# An antibody Fv against a plasmid stabilization system protein

The target was a plasmid stabilization system protein from Aggregatibacter actinomycetemcomitans.

Target sequence: MHKIIYSENAVQDFEHIVFDLTEYAGFSSAITIFEDIKQAIEVLAYMPLMGVAGSVEGTREIYVRGYRIVYRVSSTEIQISTIIHCKRLYPNFFSNHAFF

Starting Fv, numbered sequentially along each chain: VH: QVQLLESGGGLVQPGGSLRLSCAASGFTYNISFSSWVRQAPGKGLEWVSGISSDGDRIYYADSVKGRFTISRDNSKNTLYLQMNSLRAEDTAVYYCARPDFLLLGGKAFDYWGQGTLVTVSS VL: QSVLTQPPSASGTPGQRVTISCSGSSSNIGGSFVSWYQQLPGTAPKLLIYKNNNRPSGVPDRFSGSKSGTSASLAISGLQSEDEADYYCSALEGNTPTFVFGGGTKLTVL

Structure prediction before any mutation:
């Protein structure tokens, strides 16, 4: 079972997600989404390779509640690099990949 | 072990200024939403101000807006409160407090310092 | 005058059950989680209850919390002399990370 490690950037991403969702959709919705993301990340401890190959070499990605979770796998750890709104990476209708 | 340590309290005259510091150490994640909470002698708790982990979002209680400025230096794991135009009613013990973000979702303060006393008196 | 309303005092004898109420509005308790803090004389507050009814590690199960509508309650069963303290409720105010506290309840163990 791999150990989950959050980068400081990933902690900041989580904080912003909760505050933004609270302002947009209210606290109850924000906490529900936060806990779904957290639970999906915790599954990676048992299934480290379940994510697809990421856009950045050496990374993997899972998707939950409209968020992309980017992580790396070592022999003992799951390293969460960032948690990103899918809308920021797909501003255009034509592609699931970031432009440039 | 986790520690929050306030400093910079003291005696100051009305209209004066004072800067409080809060040093954080021993946390698994050094950067988190952080707040100042104060308690006047013999009175209850009053939330004063909060700042997001990256400093991008800053919030104040109405009682201190325009007079107090919260800031942080993440390279030193230190939270600041600049207090200007001090009044007698600002006399209080000032605590810094922060949540365990990953456990509590940033909505409860489970880490508190010991407090630093600010006395505003002529 | 605190945003959240608590009785200023409460009392009980050892072994009894005591409840402390906390009343707010739809903009705070009604829309967010309630936390409770215990403050022993001369010390910083300590988190006692979070997310309405959860206990952090190290808090005895004789402490319990509940929330209904715009009100919350802290219950202490099997009251002990070391429970003599001030108790504060807290909630998020509005849709930003701003917080409000109750005025506090001084619990006396007779």
């Amino acid at each position: 079972m791999h150990k989950i490690i959050y980068s400081e950037n990933a902690v900041q991403d989580f904080e912003h997600i909760v505050f933004d969702l609270t302002e947009y959709a209210g606290f109850s919705s924000a906490i529900t989404i936060f806990e779904d993301i957290k639970q999906a990340i915790e599954v990676l401890a048992y299934m480290p390779l379940m994510g697809v190959a990421g856009s950045v070499e050496g990374t993997r990605e899972i998707y939950v509640r409209g968020y992309r979770i980017v992580y790396r796998v070592s022999s003992t750890e799951i390293q969460i690099s960032t948690i990103i709104h899918c809308k920021r990476l797909y501003p255009n209708f034509f592609s699931n990949h970031a432009f440039f | 072990q986790v520690q929050l340590l306030e400093s910079g309290g003291g005696l100051v005259q009305p209209g004066g200024s004072l800067r409080l510091s809060c040093a954080a150490s021993g946390f698994t994640y050094n950067i988190s939403f952080s707040s100042w909470v104060r308690q006047a002698p013999g009175k209850g708790l009053e939330w004063v101000s909060g700042i997001s982990s990256d400093g991008d979002r800053i919030y104040y209680a109405d009682s201190v807006k325009g007079r107090f400025t919260i800031s942080r230096d993440n390279s030193k794991n230190t939270l600041y409160l600049q207090m200007n135009s001090l009044r007698a009613e600002d006399t209080a013990v000032y605590y810094c407090a922060r949540p365990d973000f990953l456990l509590l979702g940033g909505k409860a303060f489970d880490y508190w310092g010991q407090g630093t006393l600010v006395t505003v008196s002529s | 005058q605190s945003v959240l309303t608590q009785p200023p005092s409460a009392s009980g004898t050892p072994g009894q059950r005591v409840t402390i109420s906390c009343s707010g509005s739809s903009s705070n308790i009604g829309g967010s989680f309630v936390s409770w803090y215990q403050q022993l004389p001369g010390t910083a507050p300590k988190l006692l209850i979070y997310k309405n009814n959860n206990r952090p590690s190290g808090v005895p199960d004789r402490f319990s919390g509940s929330k209904s509508g715009t009100s919350a309650s802290l219950a202490i069963s099997g009251l002990q002399s070391e429970d003599e303290a001030d108790y504060y409720c807290s909630a998020l105010e509005g849709n930003t990370p701003t917080f409000v506290f109750g005025g506090g309840t001084k619990l006396t163990v007779l």

Every structure and binding outcome here was computed, not measured.

## The light-chain loops near target F27

With VL N95Y, the complex was predicted to form about as readily as with the parent, here the starting Fv. In CDR-L3, the asparagine had only grazed target T22, E23 and G26. Tyrosine packed against T22 and E23 and made a backbone-to-backbone hydrogen bond with E23. Meanwhile, VH F101 traded its contacts with target F14, E15 and F34 for one with Y6, so gains and losses may have cancelled. The substitution was not kept.

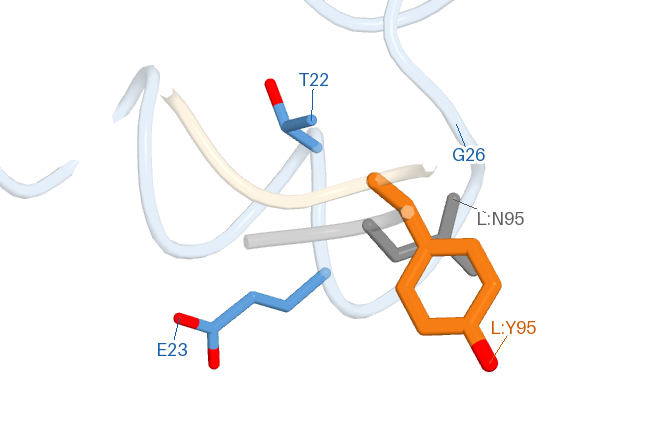
VL N95Y beside target T22, E23 and G26, with the old side chain in gray, the new one in orange and target residues in blue. Throughout, dashed lines are the polar contacts of just the one model drawn; the text goes by what most predictions agree on, which may be fewer bonds.

Following VL S32L + N95R, the complex showed impaired binding in the prediction. Leucine in CDR-L1 rested on target F27, as serine had, while arginine packed against target E23 and hydrogen-bonded to the backbone of Y24. These contacts did not explain the decline, and neither substitution could be blamed individually. Both were dropped.

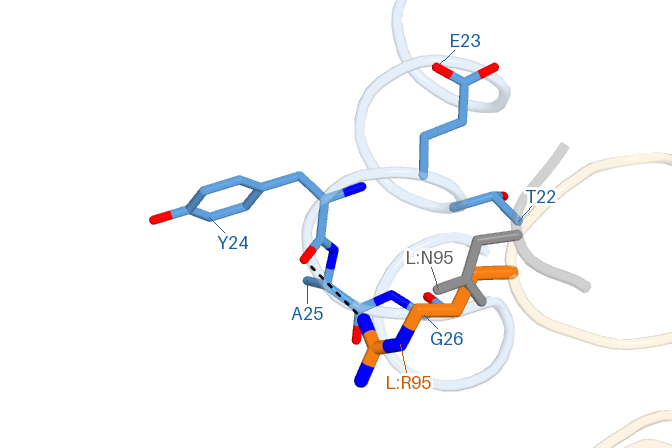
VL N95R with target T22, E23, Y24, A25 and G26.

The VL L92Q variant's predicted engagement with the target intensified. This CDR-L3 position lay against target F27 before and after, and VH R57 gained a contact with target H16. Glutamine can lay its methylenes against a ring while offering a polar tip to water, which may suit a partly exposed site, though the contacts alone gave no clear reason. This variant became the parent.

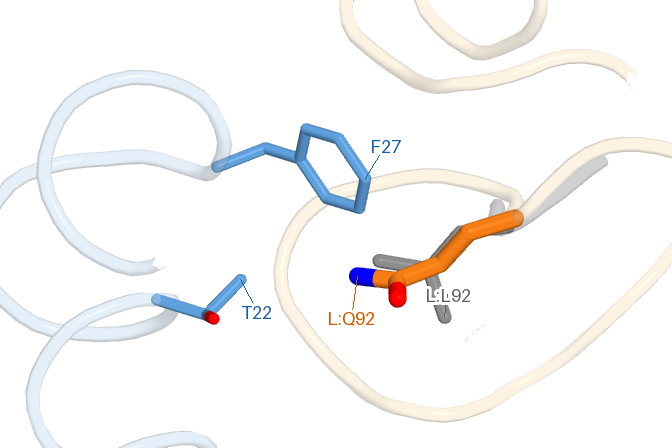
VL L92Q with target T22 and F27.

When VL G31S was compared with the new parent, its predicted binding was judged equivalent. Glycine and serine alike only brushed target F27 from CDR-L1, and the added hydroxyl found no partner on the target. Glycine stayed.

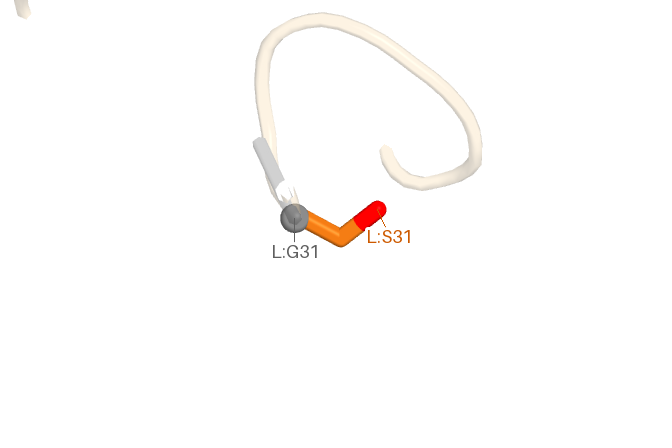
VL G31S, with no target residue near enough to be drawn.

## CDR-H2 and the neighbouring loops

With VH D54Y + K107W, the complex was expected to form more readily. In CDR-H2, tyrosine gave up the aspartate's hydrogen bond to target H16, kept its contact with Q12 and reached H97, while VH D56 picked up a hydrogen bond to H16. In CDR-H3, lysine had lain against target F27 and I31, whereas tryptophan covered V18, T22 and F27. A broad indole plausibly suited that largely nonpolar patch better than a charged chain, although the two substitutions were not tested separately. Both were carried forward.

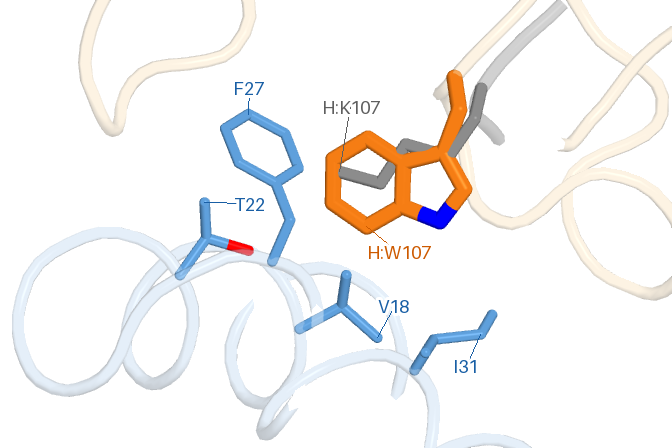
VH K107W with target V18, T22, F27 and I31.

Following VH S52R, predicted binding was essentially unchanged. Serine had sat at the fringe of target E15 and F19. Arginine reached from CDR-H2 to pack on F19, hydrogen-bond to H16 and form salt bridges with D20 and E23. However, VH D56 lost its bond to target H16, and VH Y29 let go of target Y6. Those losses, and the cost of stripping water from charged groups, may have offset the new pairings. The parent stayed.

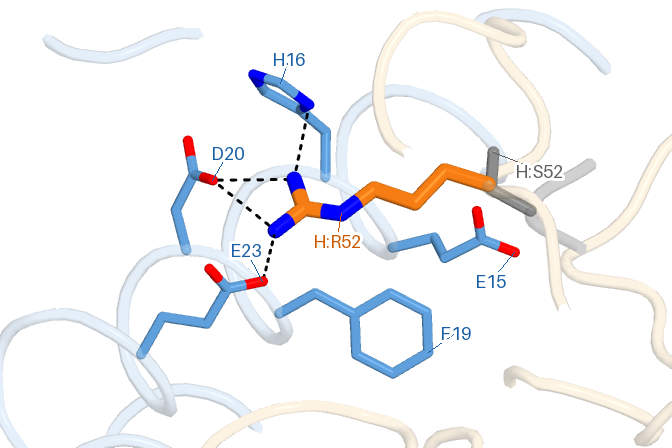
VH S52R with target E15, H16, F19, D20 and E23.

The VH Y54D + VL G94T + VL N95G variant's engagement likely remained steady. The restored aspartate regained its hydrogen bond to target H16 as VH D56 lost its own. In CDR-L3, threonine made a backbone-to-backbone hydrogen bond with target F27, and glycine stayed peripheral, as asparagine had been. Giving up the tyrosine at no net cost hinted that VH W107 mattered more to the earlier gain, though the VL substitutions could have compensated. None was kept.

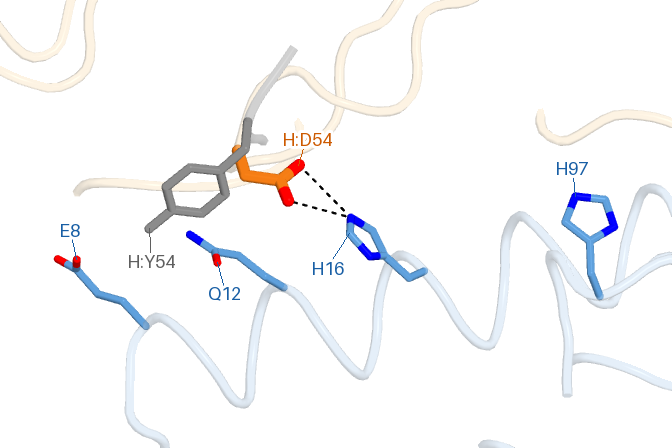
VH Y54D with target E8, Q12, H16 and H97.

## CDR-L1 and CDR-L3

VL G31E + T96S was weighed against the parent, and its modelled binding was judged equivalent. Both positions made only glancing contact with target F27 before and after. Adding a charge at one and removing a methyl group at the other apparently changed little that the target touched, and the pair was set aside.

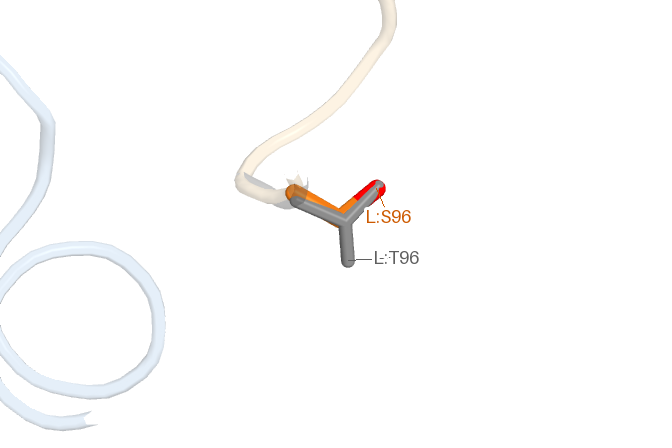
VL T96S, with no target residue within drawing range.

With VL F33I + Q92Y, the complex was predicted to form as readily as before. Isoleucine preserved the phenylalanine's packing against target F27 and I31, suggesting that an aliphatic side chain could serve at this CDR-L1 position. Tyrosine kept the glutamine's contact with F27 and extended to target T22, which also gained a hydrogen bond from VH W107. The extra contacts brought no net benefit, so the parent was retained.

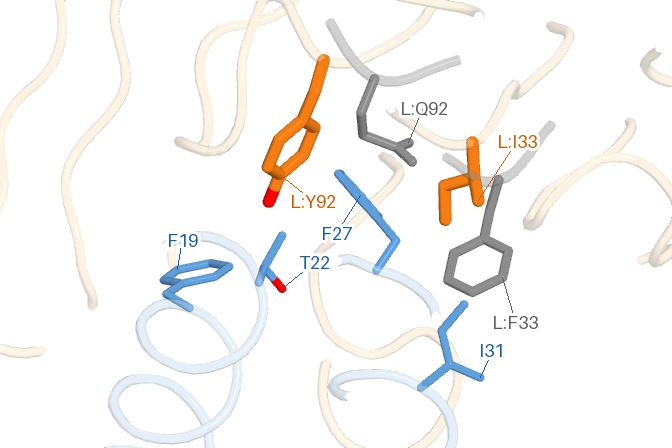
VL F33I + Q92Y with target F19, T22, F27 and I31.

Following VL G31I, the modelled complex showed impaired binding. Isoleucine hardly reached target F27, just like glycine, but contacts shifted across the heavy chain. VH F33 lost its backbone hydrogen bond to target E15, and VH F101 left E15 and V18 while gaining Y6. Since serine and glutamate had been tolerated, a bulky, beta-branched residue may have strained CDR-L1 and altered how the Fv sat. The substitution was discarded.

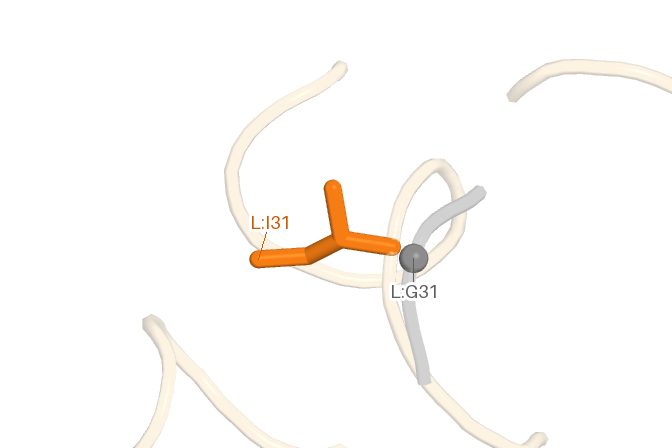
VL G31I, with no target residue close enough to appear.

## The heavy-chain loops along the target's helices

The VH I31L + VH Y54W + VL G31A variant's engagement likely held steady. Leucine in CDR-H1 remained at the edge of target E8, and alanine at the edge of F27. Tryptophan kept the tyrosine's contact with target Q12 but not with H97, so the larger ring found no additional partner. These substitutions were not adopted.

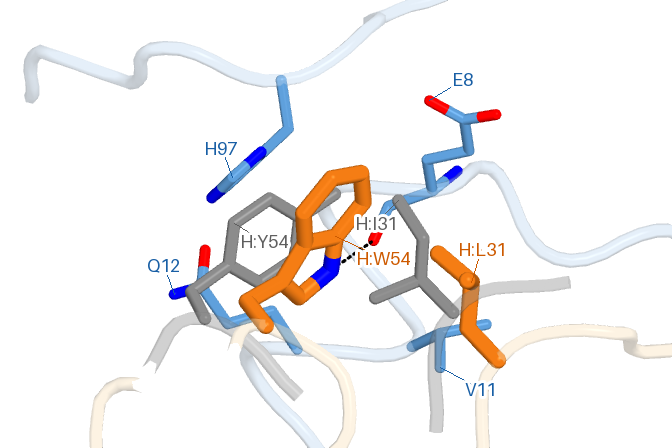
VH Y54W + I31L with target E8, V11, Q12 and H97.

When VH S32I + S53D + D56Y was set against the parent, its predicted binding was judged far worse. VH S53 had hydrogen-bonded to target E15 through both backbone and side chain. Aspartate lost both bonds and put a negative charge near that glutamate. Tyrosine at VH 56 abandoned target H16, and isoleucine in CDR-H1 only skimmed E15, V18 and F19. VH S52 and Y54 picked up bonds to E15, but VH F33 lost one. Charge repulsion and a disrupted polar network were plausible causes, though no substitution was isolated. All three were dropped.

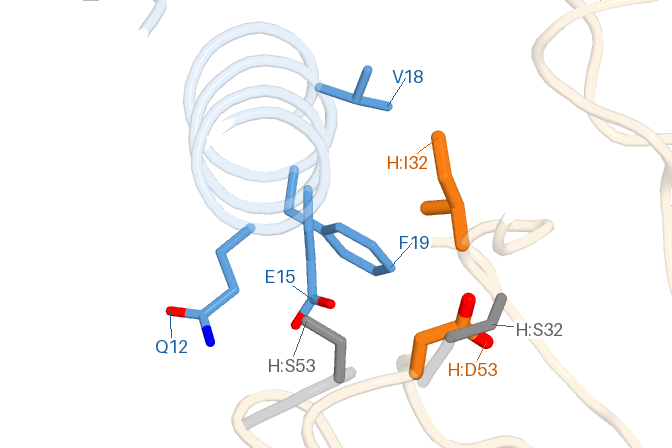
VH S53D + S32I with target Q12, E15, V18 and F19.

With VH D56T + VH L102Y + VL P97V, the complex was predicted to form more readily. Threonine preserved the aspartate's hydrogen bond and packing with target H16, without the charge. In CDR-H3, leucine had packed against target Y6 and F14 and made a backbone hydrogen bond to K38, whereas tyrosine only grazed I4 and K38. Valine in CDR-L3 kept the proline's contact with target F19 and added F27.

The Fv also shifted on the target: VH Y54 gained E8 and V11, VH S52 settled against F19, and VH Y29 left Y6. The improvement may have come from this new seating as a whole, and the trio became the parent.

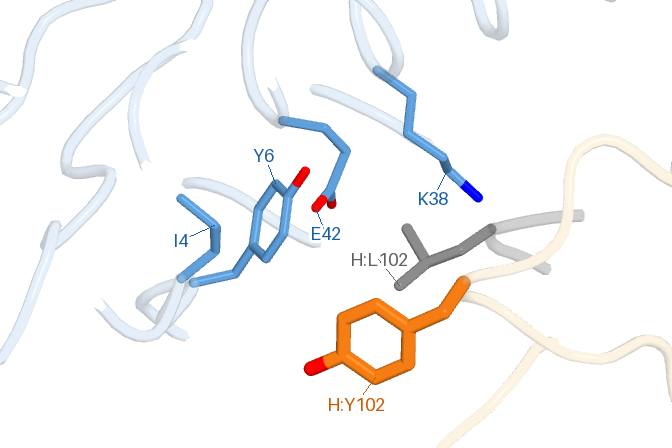
VH L102Y with target I4, Y6, K38 and E42, the old binder overlaid on the new pose.

Following VH Y54N + VL G31D, the complex showed weaker predicted binding. Tyrosine had covered target E8, V11 and Q12, while asparagine made only slight contact with Q12 and H16. In the shifted pose, VL G31 had hydrogen-bonded through its backbone to target F27 and S28, but aspartate kept only a backbone link to S28. VH G105 and G106 also lost their bonds to target E35. Both substituted positions had tolerated acidic residues earlier, so the new pose may have made one or both more demanding. Neither substitution was kept.

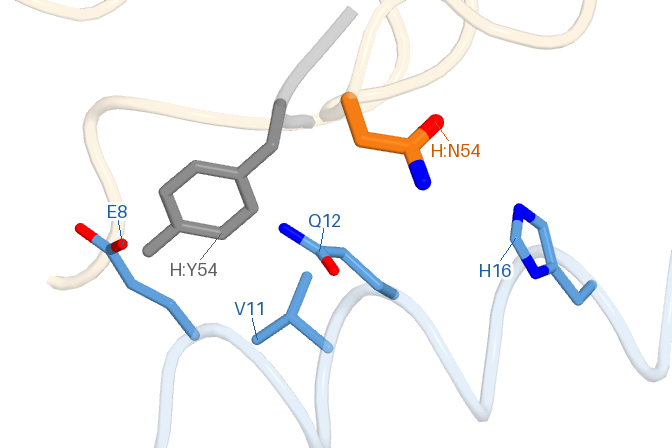
VH Y54N with target E8, V11, Q12 and H16.

The VH Y54F + Y102F variant's engagement likely stayed level. Phenylalanine at VH 54 covered the same target residues as tyrosine, E8, V11 and Q12. At VH 102 it remained marginal, near target Y6 and K38. Neither hydroxyl appeared to be needed, and the parent stood.

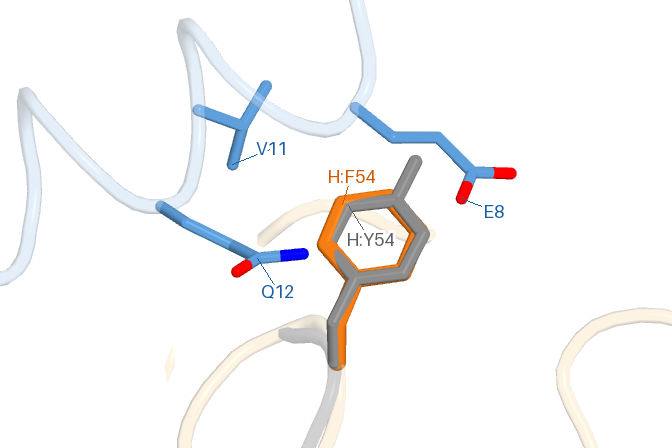
VH Y54F with target E8, V11 and Q12.

## What the target wants

The best design carried VH D54Y + D56T + L102Y + K107W and VL L92Q + P97V. It had a confidently modelled interface and was predicted to bind far better than the starting Fv.

Final sequence: VH: QVQLLESGGGLVQPGGSLRLSCAASGFTYNISFSSWVRQAPGKGLEWVSGISSYGTRIYYADSVKGRFTISRDNSKNTLYLQMNSLRAEDTAVYYCARPDFYLLGGWAFDYWGQGTLVTVSS VL: QSVLTQPPSASGTPGQRVTISCSGSSSNIGGSFVSWYQQLPGTAPKLLIYKNNNRPSGVPDRFSGSKSGTSASLAISGLQSEDEADYYCSAQEGNTVTFVFGGGTKLTVL

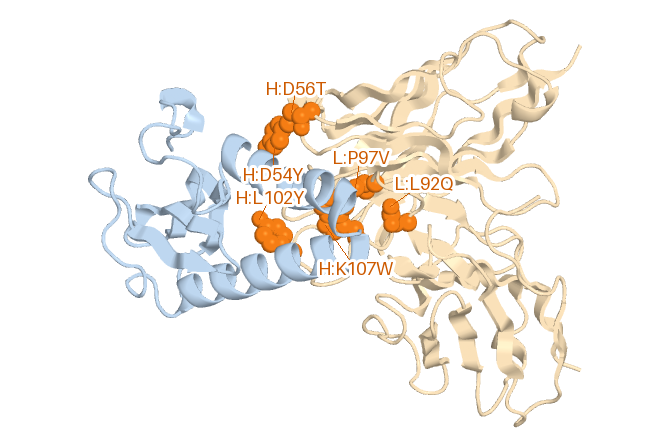
The final complex, with the target in pale blue, the binder in pale orange and side chains that differ from the start as orange spheres.

The predictions favored broad coverage of the target's nonpolar helical surface. In the final pose, tryptophan at VH 107 spanned target E15, V18, F19, I31 and F34. Target F19 was also surrounded by VH F33, S52, R57 and Y59, and target F27 by VL S32, Q92, V97 and F99. Glutamine was preferred to leucine at VL 92, while tyrosine or phenylalanine suited VH 54, over target E8, V11 and Q12.

Around that core, the favored design used serine at VH 53 for target E15, threonine at VH 56 for H16, and salt bridges from VH R57 to D20 and VL K51 to E35. Glycines at VH 105, VH 106 and VL 31 offered their backbones to target E35, F27 and S28.

The predictions argued against isoleucine at VL 31. Less certainly, because they came in combinations, they disfavored an acid at VH 53, a bulky ring at VH 56, VL S32L + N95R, and VH Y54N + VL G31D in the final pose. Extra contacts alone, even salt bridges, did not reliably improve predicted binding.